# Fitting a helical minibinder to a Bacteroidota RNA-binding protein

The surface covered by this minibinder ran from the amino terminus of its target, an RNA-binding protein from Bacteroidota, across several strands and loops to a helix. It combined nonpolar side chains with polar and charged ones.

Target sequence, possibly one domain of the protein: MNKTISFNLQNKFIELNKLLKVLSLVETGGQANKLISEGLIEYNGKIETRKRLKVKKGDNIVFGNIIISVL

Starting binder, 74 residues: MSSLERLRELARRYSSPDLSPEEMRRFIEEALEIMKNSPSKTFRKIYEKFSVIPESEKEVERTYRALRFLIKTQ

In silico complex, binder last:
Amino acid sequence: MNKTISFNLQNKFIELNKLLKVLSLVETGGQANKLISEGLIEYNGKIETRKRLKVKKGDNIVFGNIIISVL
Amino acid sequence: MSSLERLRELARRYSSPDLSPEEMRRFIEEALEIMKNSPSKTFRKIYEKFSVIPESEKEVERTYRALRFLIKTQ
Repeated sequence: MNKTISFNLQNKFIELNKLLKVLSLVETGGQANKLISEGLIEYNGKIETRKRLKVKKGDNIVFGNIIISVL
Repeated sequence: MSSLERLRELARRYSSPDLSPEEMRRFIEEALEIMKNSPSKTFRKIYEKFSVIPESEKEVERTYRALRFLIKTQ
């Protein structure tokens, strides 16, 4: 079973690399960028490598067994 | 031996390119046990995020790759 984390989006969007930092899944922006570029992130069911992808309400991000539900 | 050294040794033991899902699951379980008891706040946070055991082979592979990355970049 996956672990689901809900993220309450305060603005119109959040950049994918920033989202990973805010949720403490990585410690640095460099680590976030490398994680994304290595294809370890799924965005709405598809591998995502765009580091500054604009994540919006209703999006789902998967990292390992963690599902991030953007609300 | 530090938690990072233990985790790197574990990663070497599971370095075969043809690991089965069952071997990946064993890696996950062993890695999480080391992280759970680590004096490192970083590793304990990783444990908290990844403590749910993956069920499907796809989830196992994703979790395996995620943990290897997080260990490697420490």

All structures and binding effects were computed, and none was measured experimentally. A script chose the mutations, making each mutant from the best design so far. Residues below belong to the binder unless marked as the target's.

## Helices 3 and 4 on the target surface

The first mutant was p.Lys49Leu + p.Phe50His, in helix 3. Lys49 had rested against target Leu25, and Phe50 against target Phe63 and Ile66. Adding the pair was predicted to tighten binding, and both mutations were kept. Leu49 and His50 touched the same partners, so the contacts did not explain the gain, although leucine may have suited its nonpolar neighbor better than charged lysine did.

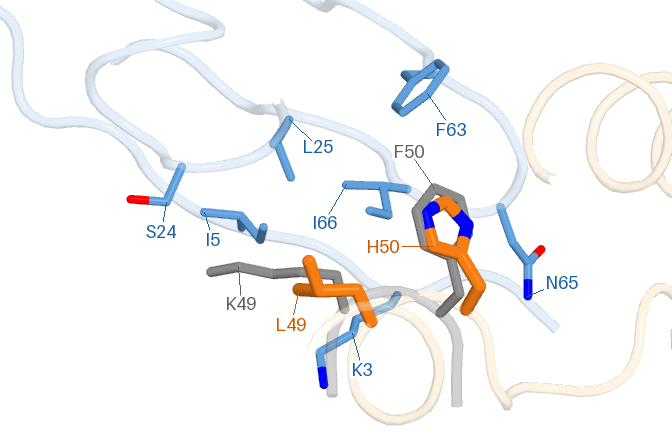
Mutations p.Lys49Leu + p.Phe50His near target Leu25, Phe63 and Ile66, with old side chains gray, new ones orange and target residues blue. Each close-up shows one of several predicted models, with close polar atoms joined by dashes; the description keeps to bonds found in a majority of the models.

In helix 4, p.Glu59Gln + p.Thr73Leu replaced two hydrogen-bonding residues. Glu59 had bonded to target Asn2, while Thr73 had bonded to target Gln31 and touched target Lys34. The pair reduced predicted binding and was discarded. Gln59 bonded to target Asn2 and Asn65, and Leu73 retained only the packing. Elsewhere, His50 lost target Phe63, Phe69 lost target Gln31, and Lys72 lost its salt bridge to target Glu38. The bulkier leucine may have shifted the binder, though neither mutation was tested alone.

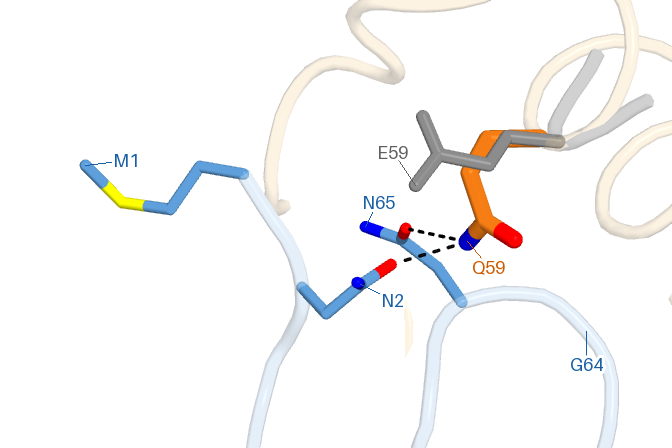
Mutation p.Glu59Gln near target Asn2 and Asn65.

Thr63 had only grazed target Gly64 and Asn65. Following p.Thr63Ser, the modelled complex was more stable, and serine was carried forward. Ser63 made equally faint contact, and Glu55 lost its hold on target Met1, so no new interaction accounted for the gain. Removing a methyl group perhaps eased the fit against the target loop.

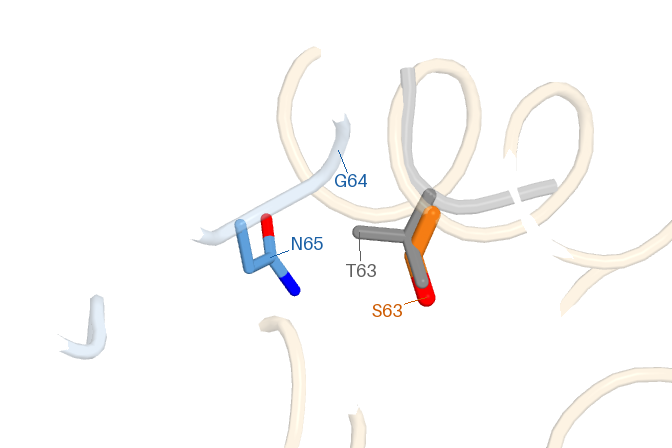
Mutation p.Thr63Ser beside target Gly64 and Asn65.

The mutant p.Lys45Thr + p.Arg65Tyr changed a lysine hydrogen-bonded to target Ser24 and an arginine lying against target Leu40. It appeared to impair predicted binding severely and was dropped. The binder could no longer be placed reliably, leaving its contacts unknown. Threonine may have lacked the reach of lysine, or a rigid ring may have fitted poorly where flexible arginine had lain.

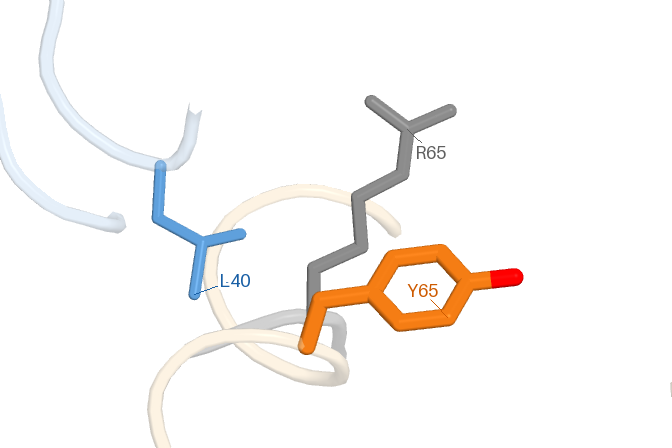
Mutation p.Arg65Tyr with target Leu40.

Next, p.Leu49Lys + p.His50Phe restored the original helix 3 while retaining Ser63. Leu49 had by then only brushed target Leu25 and nearby residues, while His50 lay against target Phe63 and Ile66. Relative to the best design so far, the computed interaction was much weaker, so Leu49 and His50 stayed. Lys49 touched target Leu25 and bonded to the backbone of target Ser24, and Phe50 kept the histidine's partners. However, Val52 lost contact with target Asn2 and Lys3, suggesting that this pair influenced how the following loop sat.

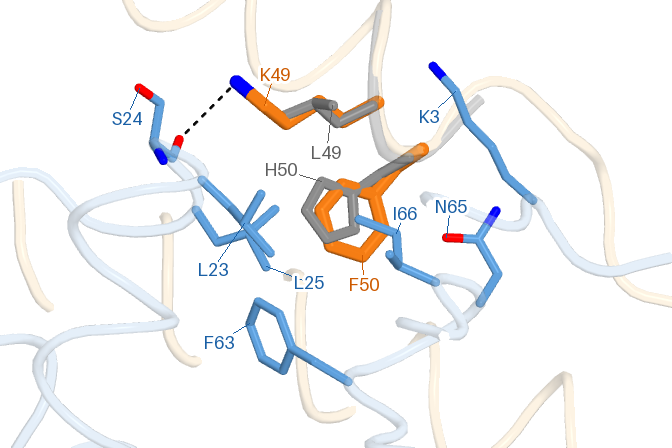
Mutations p.Leu49Lys + p.His50Phe near target Ser24, Leu25, Phe63 and Ile66.

## The edges of the interface

The loop mutation p.Glu55Leu replaced a glutamate that had scarcely reached target Met1. Adding it was predicted to make binding far weaker, and it was rejected. Leu55 remained just as peripheral. Contacts formed around target Leu25, Val26 and Glu27, but His50, Val52 and Phe69 lost target Phe63, Asn2 and Gln31, respectively. A nonpolar side chain in this loop may have altered the seating of the whole binder.

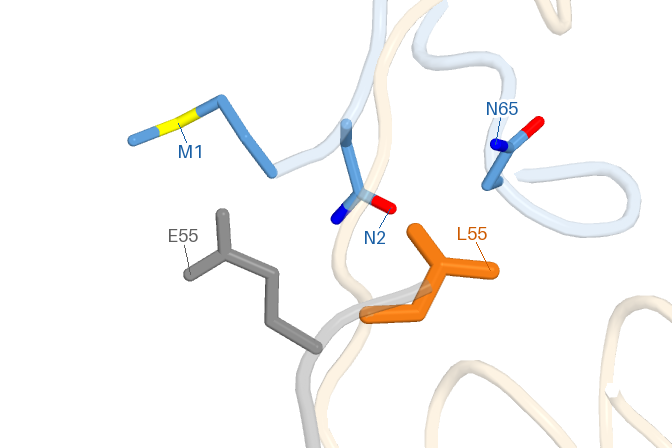
Mutation p.Glu55Leu near target Met1, Asn2 and Asn65.

The mutant p.Thr42Arg + p.Thr73Val replaced threonines hydrogen-bonded to target Glu27 and Gln31, respectively. In this binder, the pair boosted predicted binding, and both mutations were kept. Arg42 lay against target Glu27 and formed a salt bridge with it. Val73 touched target Gln31 without a hydrogen bond, while Phe69 lost that neighbor. Charge pairing was a plausible source of the gain, and valine preserved threonine's compact shape as leucine had not, but the two contributions were not separated.

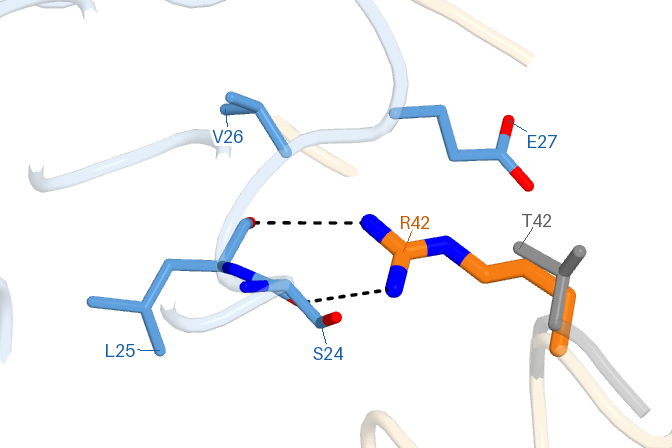
Mutation p.Thr42Arg beside the target loop from Ser24 to Glu27.

## Surface positions on helices 1 and 4

Glu61, in helix 4, had no lasting contact with the target. Following p.Glu61Arg, the modelled complex was about equally stable, and the mutation was not kept. Arg61 also found no partner, which probably explained the tolerance of a reversed charge. Arg62 gained a hydrogen bond to the backbone of target Gly64 without evident benefit.

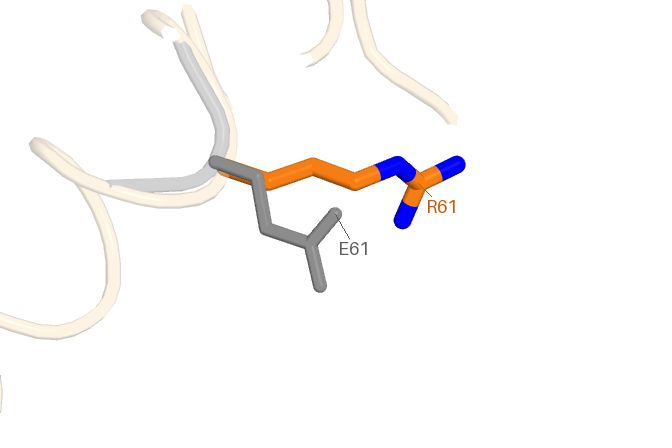
Mutation p.Glu61Arg, with no target residue near enough to draw.

The pair p.Glu9Ala + p.Arg68Lys changed residues in helices 1 and 4 that had not steadily engaged the target. It appeared to have essentially no effect on predicted binding and was set aside. Neither replacement engaged the target either.

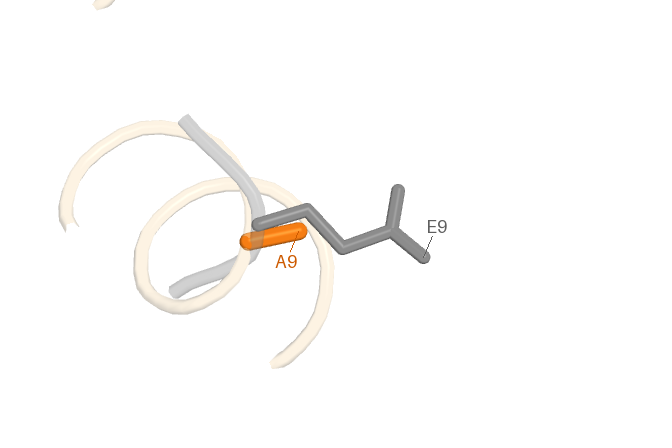
Mutation p.Glu9Ala from the double mutant, with no target residue nearby.

Tested alone, p.Glu9Ala removed the same unengaged glutamate. Relative to the best design so far, the computed interaction was neither clearly stronger nor weaker, and Glu9 stayed. Ala9 presumably lay too far away to matter, although Glu59 gained a hydrogen bond to the backbone of target Met1.

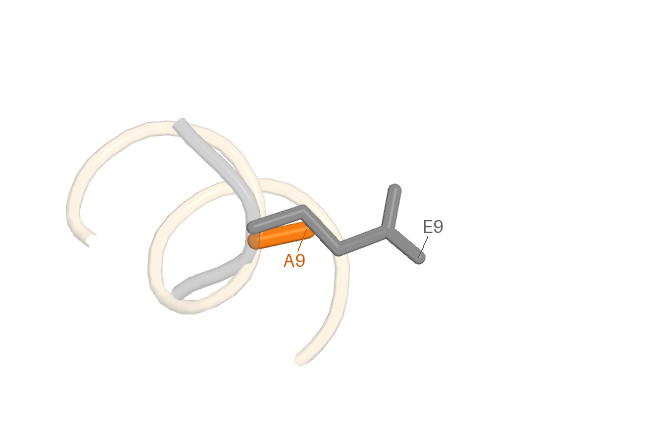
Mutation p.Glu9Ala alone, with no target residue in view.

The other half of the pair, p.Arg68Lys, replaced an arginine lacking a steady target partner. Adding it was predicted to leave binding much the same, and it was not retained. Lys68 kept the charge and likewise lacked a partner. The two single mutants suggested that the double had not concealed opposing effects.

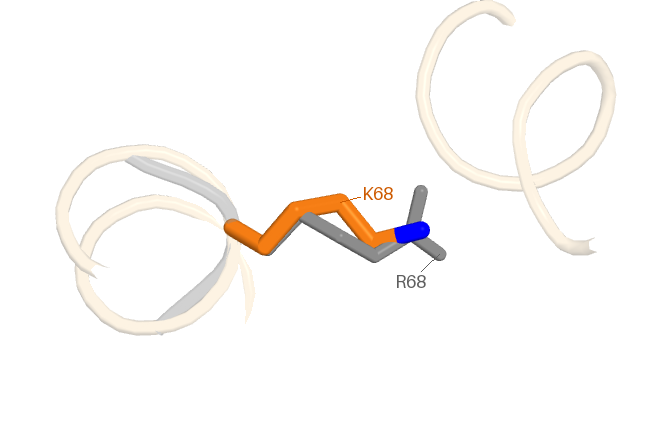
Mutation p.Arg68Lys, with no target residue close by.

The mutant p.Glu9Ala + p.Arg13Lys altered two helix 1 residues outside the contact surface. It did not appreciably alter predicted binding and was left behind. Ala9 and Lys13 stayed clear of the target, consistent with a scaffolding role for this helix.

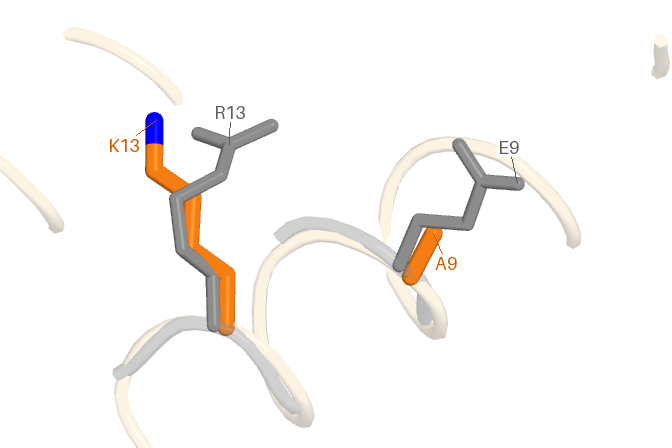
Mutations p.Glu9Ala + p.Arg13Lys, with no target residue within drawing range.

## Around the target helix

In p.His50Met + p.Phe69Trp, the old histidine had touched target Phe63 and Ile66, and the phenylalanine had nestled among target Lys34, Leu35, Glu38 and Leu40. Following these mutations, the modelled complex was far less stable, and both were discarded. Met50 lost the histidine's packing and made a backbone hydrogen bond to target Asn65. Trp69 reached further, to target Val26 and Gln31, and hydrogen-bonded to target Glu38, but Arg65 and Val73 lost their contacts. The larger ring may have displaced its neighbors, or losing the ring at position 50 may have been costly.

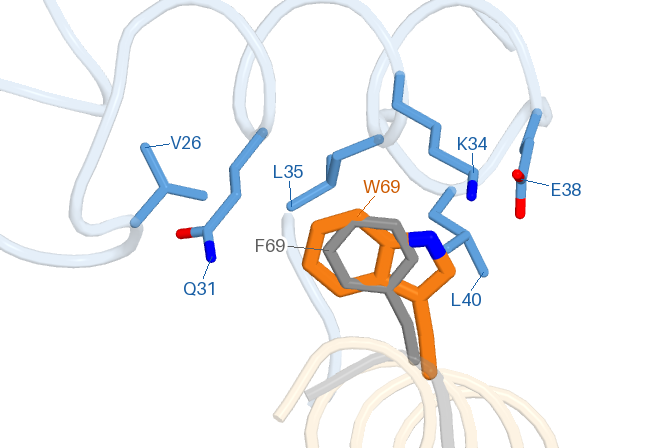
Mutation p.Phe69Trp among target Val26, Gln31, Lys34, Leu35, Glu38 and Leu40.

The mutant p.Glu57Pro + p.Lys72Arg changed a glutamate without a steady target partner and a lysine salt-bridged to target Glu38, close to the like charge of target Lys34. It appeared to leave predicted binding about the same and was not adopted. Pro57 made no lasting contact, and Arg72 reproduced the lysine's interactions.

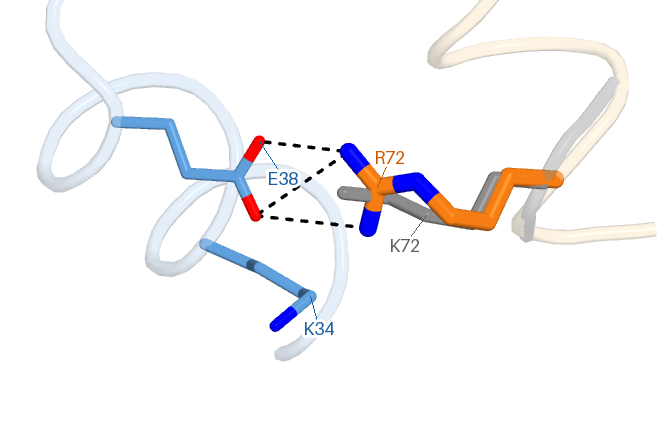
Mutation p.Lys72Arg from the double mutant, beside target Lys34 and Glu38.

Alone, p.Lys72Arg replaced the same salt-bridged lysine. Relative to the best design so far, the computed interaction was essentially unchanged, so Lys72 stayed. Arginine probably felt the same attraction to target Glu38 and repulsion from target Lys34. By comparison, Pro57 also seemed to have been neutral.

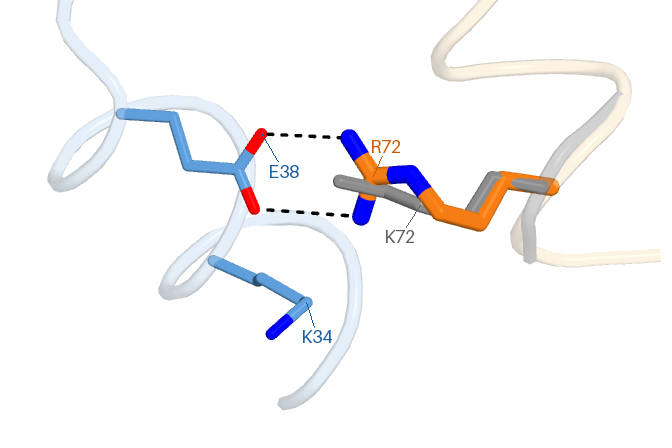
Mutation p.Lys72Arg alone, beside target Lys34 and Glu38.

The mutant p.Arg65Lys + p.Phe69Leu shortened two residues that shared target Leu40. Arg65 had also bonded to the backbone of target Glu38, and Phe69 had covered target Lys34, Leu35 and Glu38. Adding the pair was predicted to weaken binding, and it was rejected. Lys65 lost the hydrogen bond and only skimmed target Leu40, while Leu69 no longer reached target Lys34. His50, Glu59 and Val73 also lost contacts, although Arg42 and Lys45 gained some. The smaller side chains may have underfilled this patch.

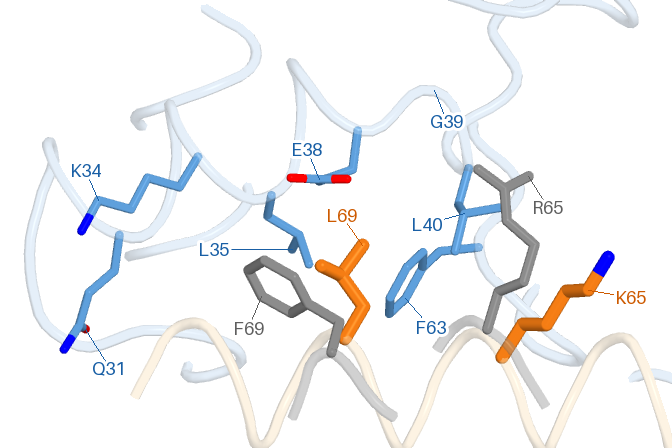
Mutations p.Arg65Lys + p.Phe69Leu near target Lys34, Leu35, Glu38 and Leu40.

## The interface as a whole

The best design overall carried p.Thr42Arg + p.Lys49Leu + p.Phe50His + p.Thr63Ser + p.Thr73Val. It was predicted to bind far better than the starting design, with a confidently modelled interface.

Final binder: MSSLERLRELARRYSSPDLSPEEMRRFIEEALEIMKNSPSKRFRKIYELHSVIPESEKEVERSYRALRFLIKVQ

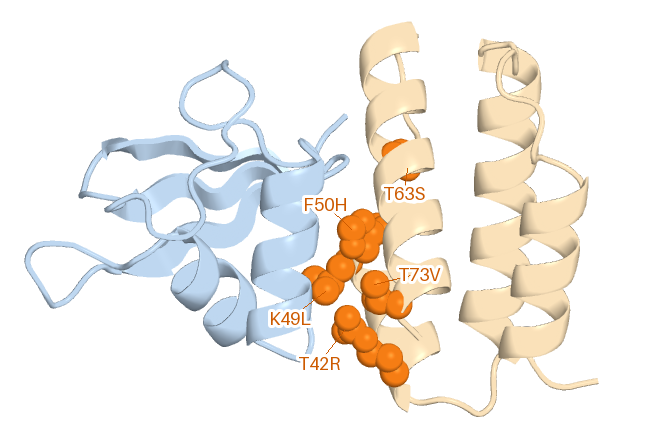
The final complex, with the target pale blue, the binder pale orange and side chains differing from the start shown as orange spheres.

The predictions favored a binder that covered two largely nonpolar patches. His50, Ala66 and Leu70 gathered around target Phe63, while Phe69 and Arg65 covered the region around target Leu35 and Leu40. Around them, Arg42, Arg62 and Lys72 supplied positive charges for target Glu27, Glu42 and Glu38, with arginine serving equally at position 72. Val52, Glu55 and Glu59 held the target's amino terminus, and Glu55 again bonded to target Met1 in the final model.

The favored side chains included leucine paired with histidine at 49 and 50, small serine at 63, and compact valine at 73 together with Arg42. Changes away from the interface offered no predicted gain. The predictions argued against leucine at 55 and, on evidence from double mutants only, against replacing Arg65 or making Phe69 larger or smaller.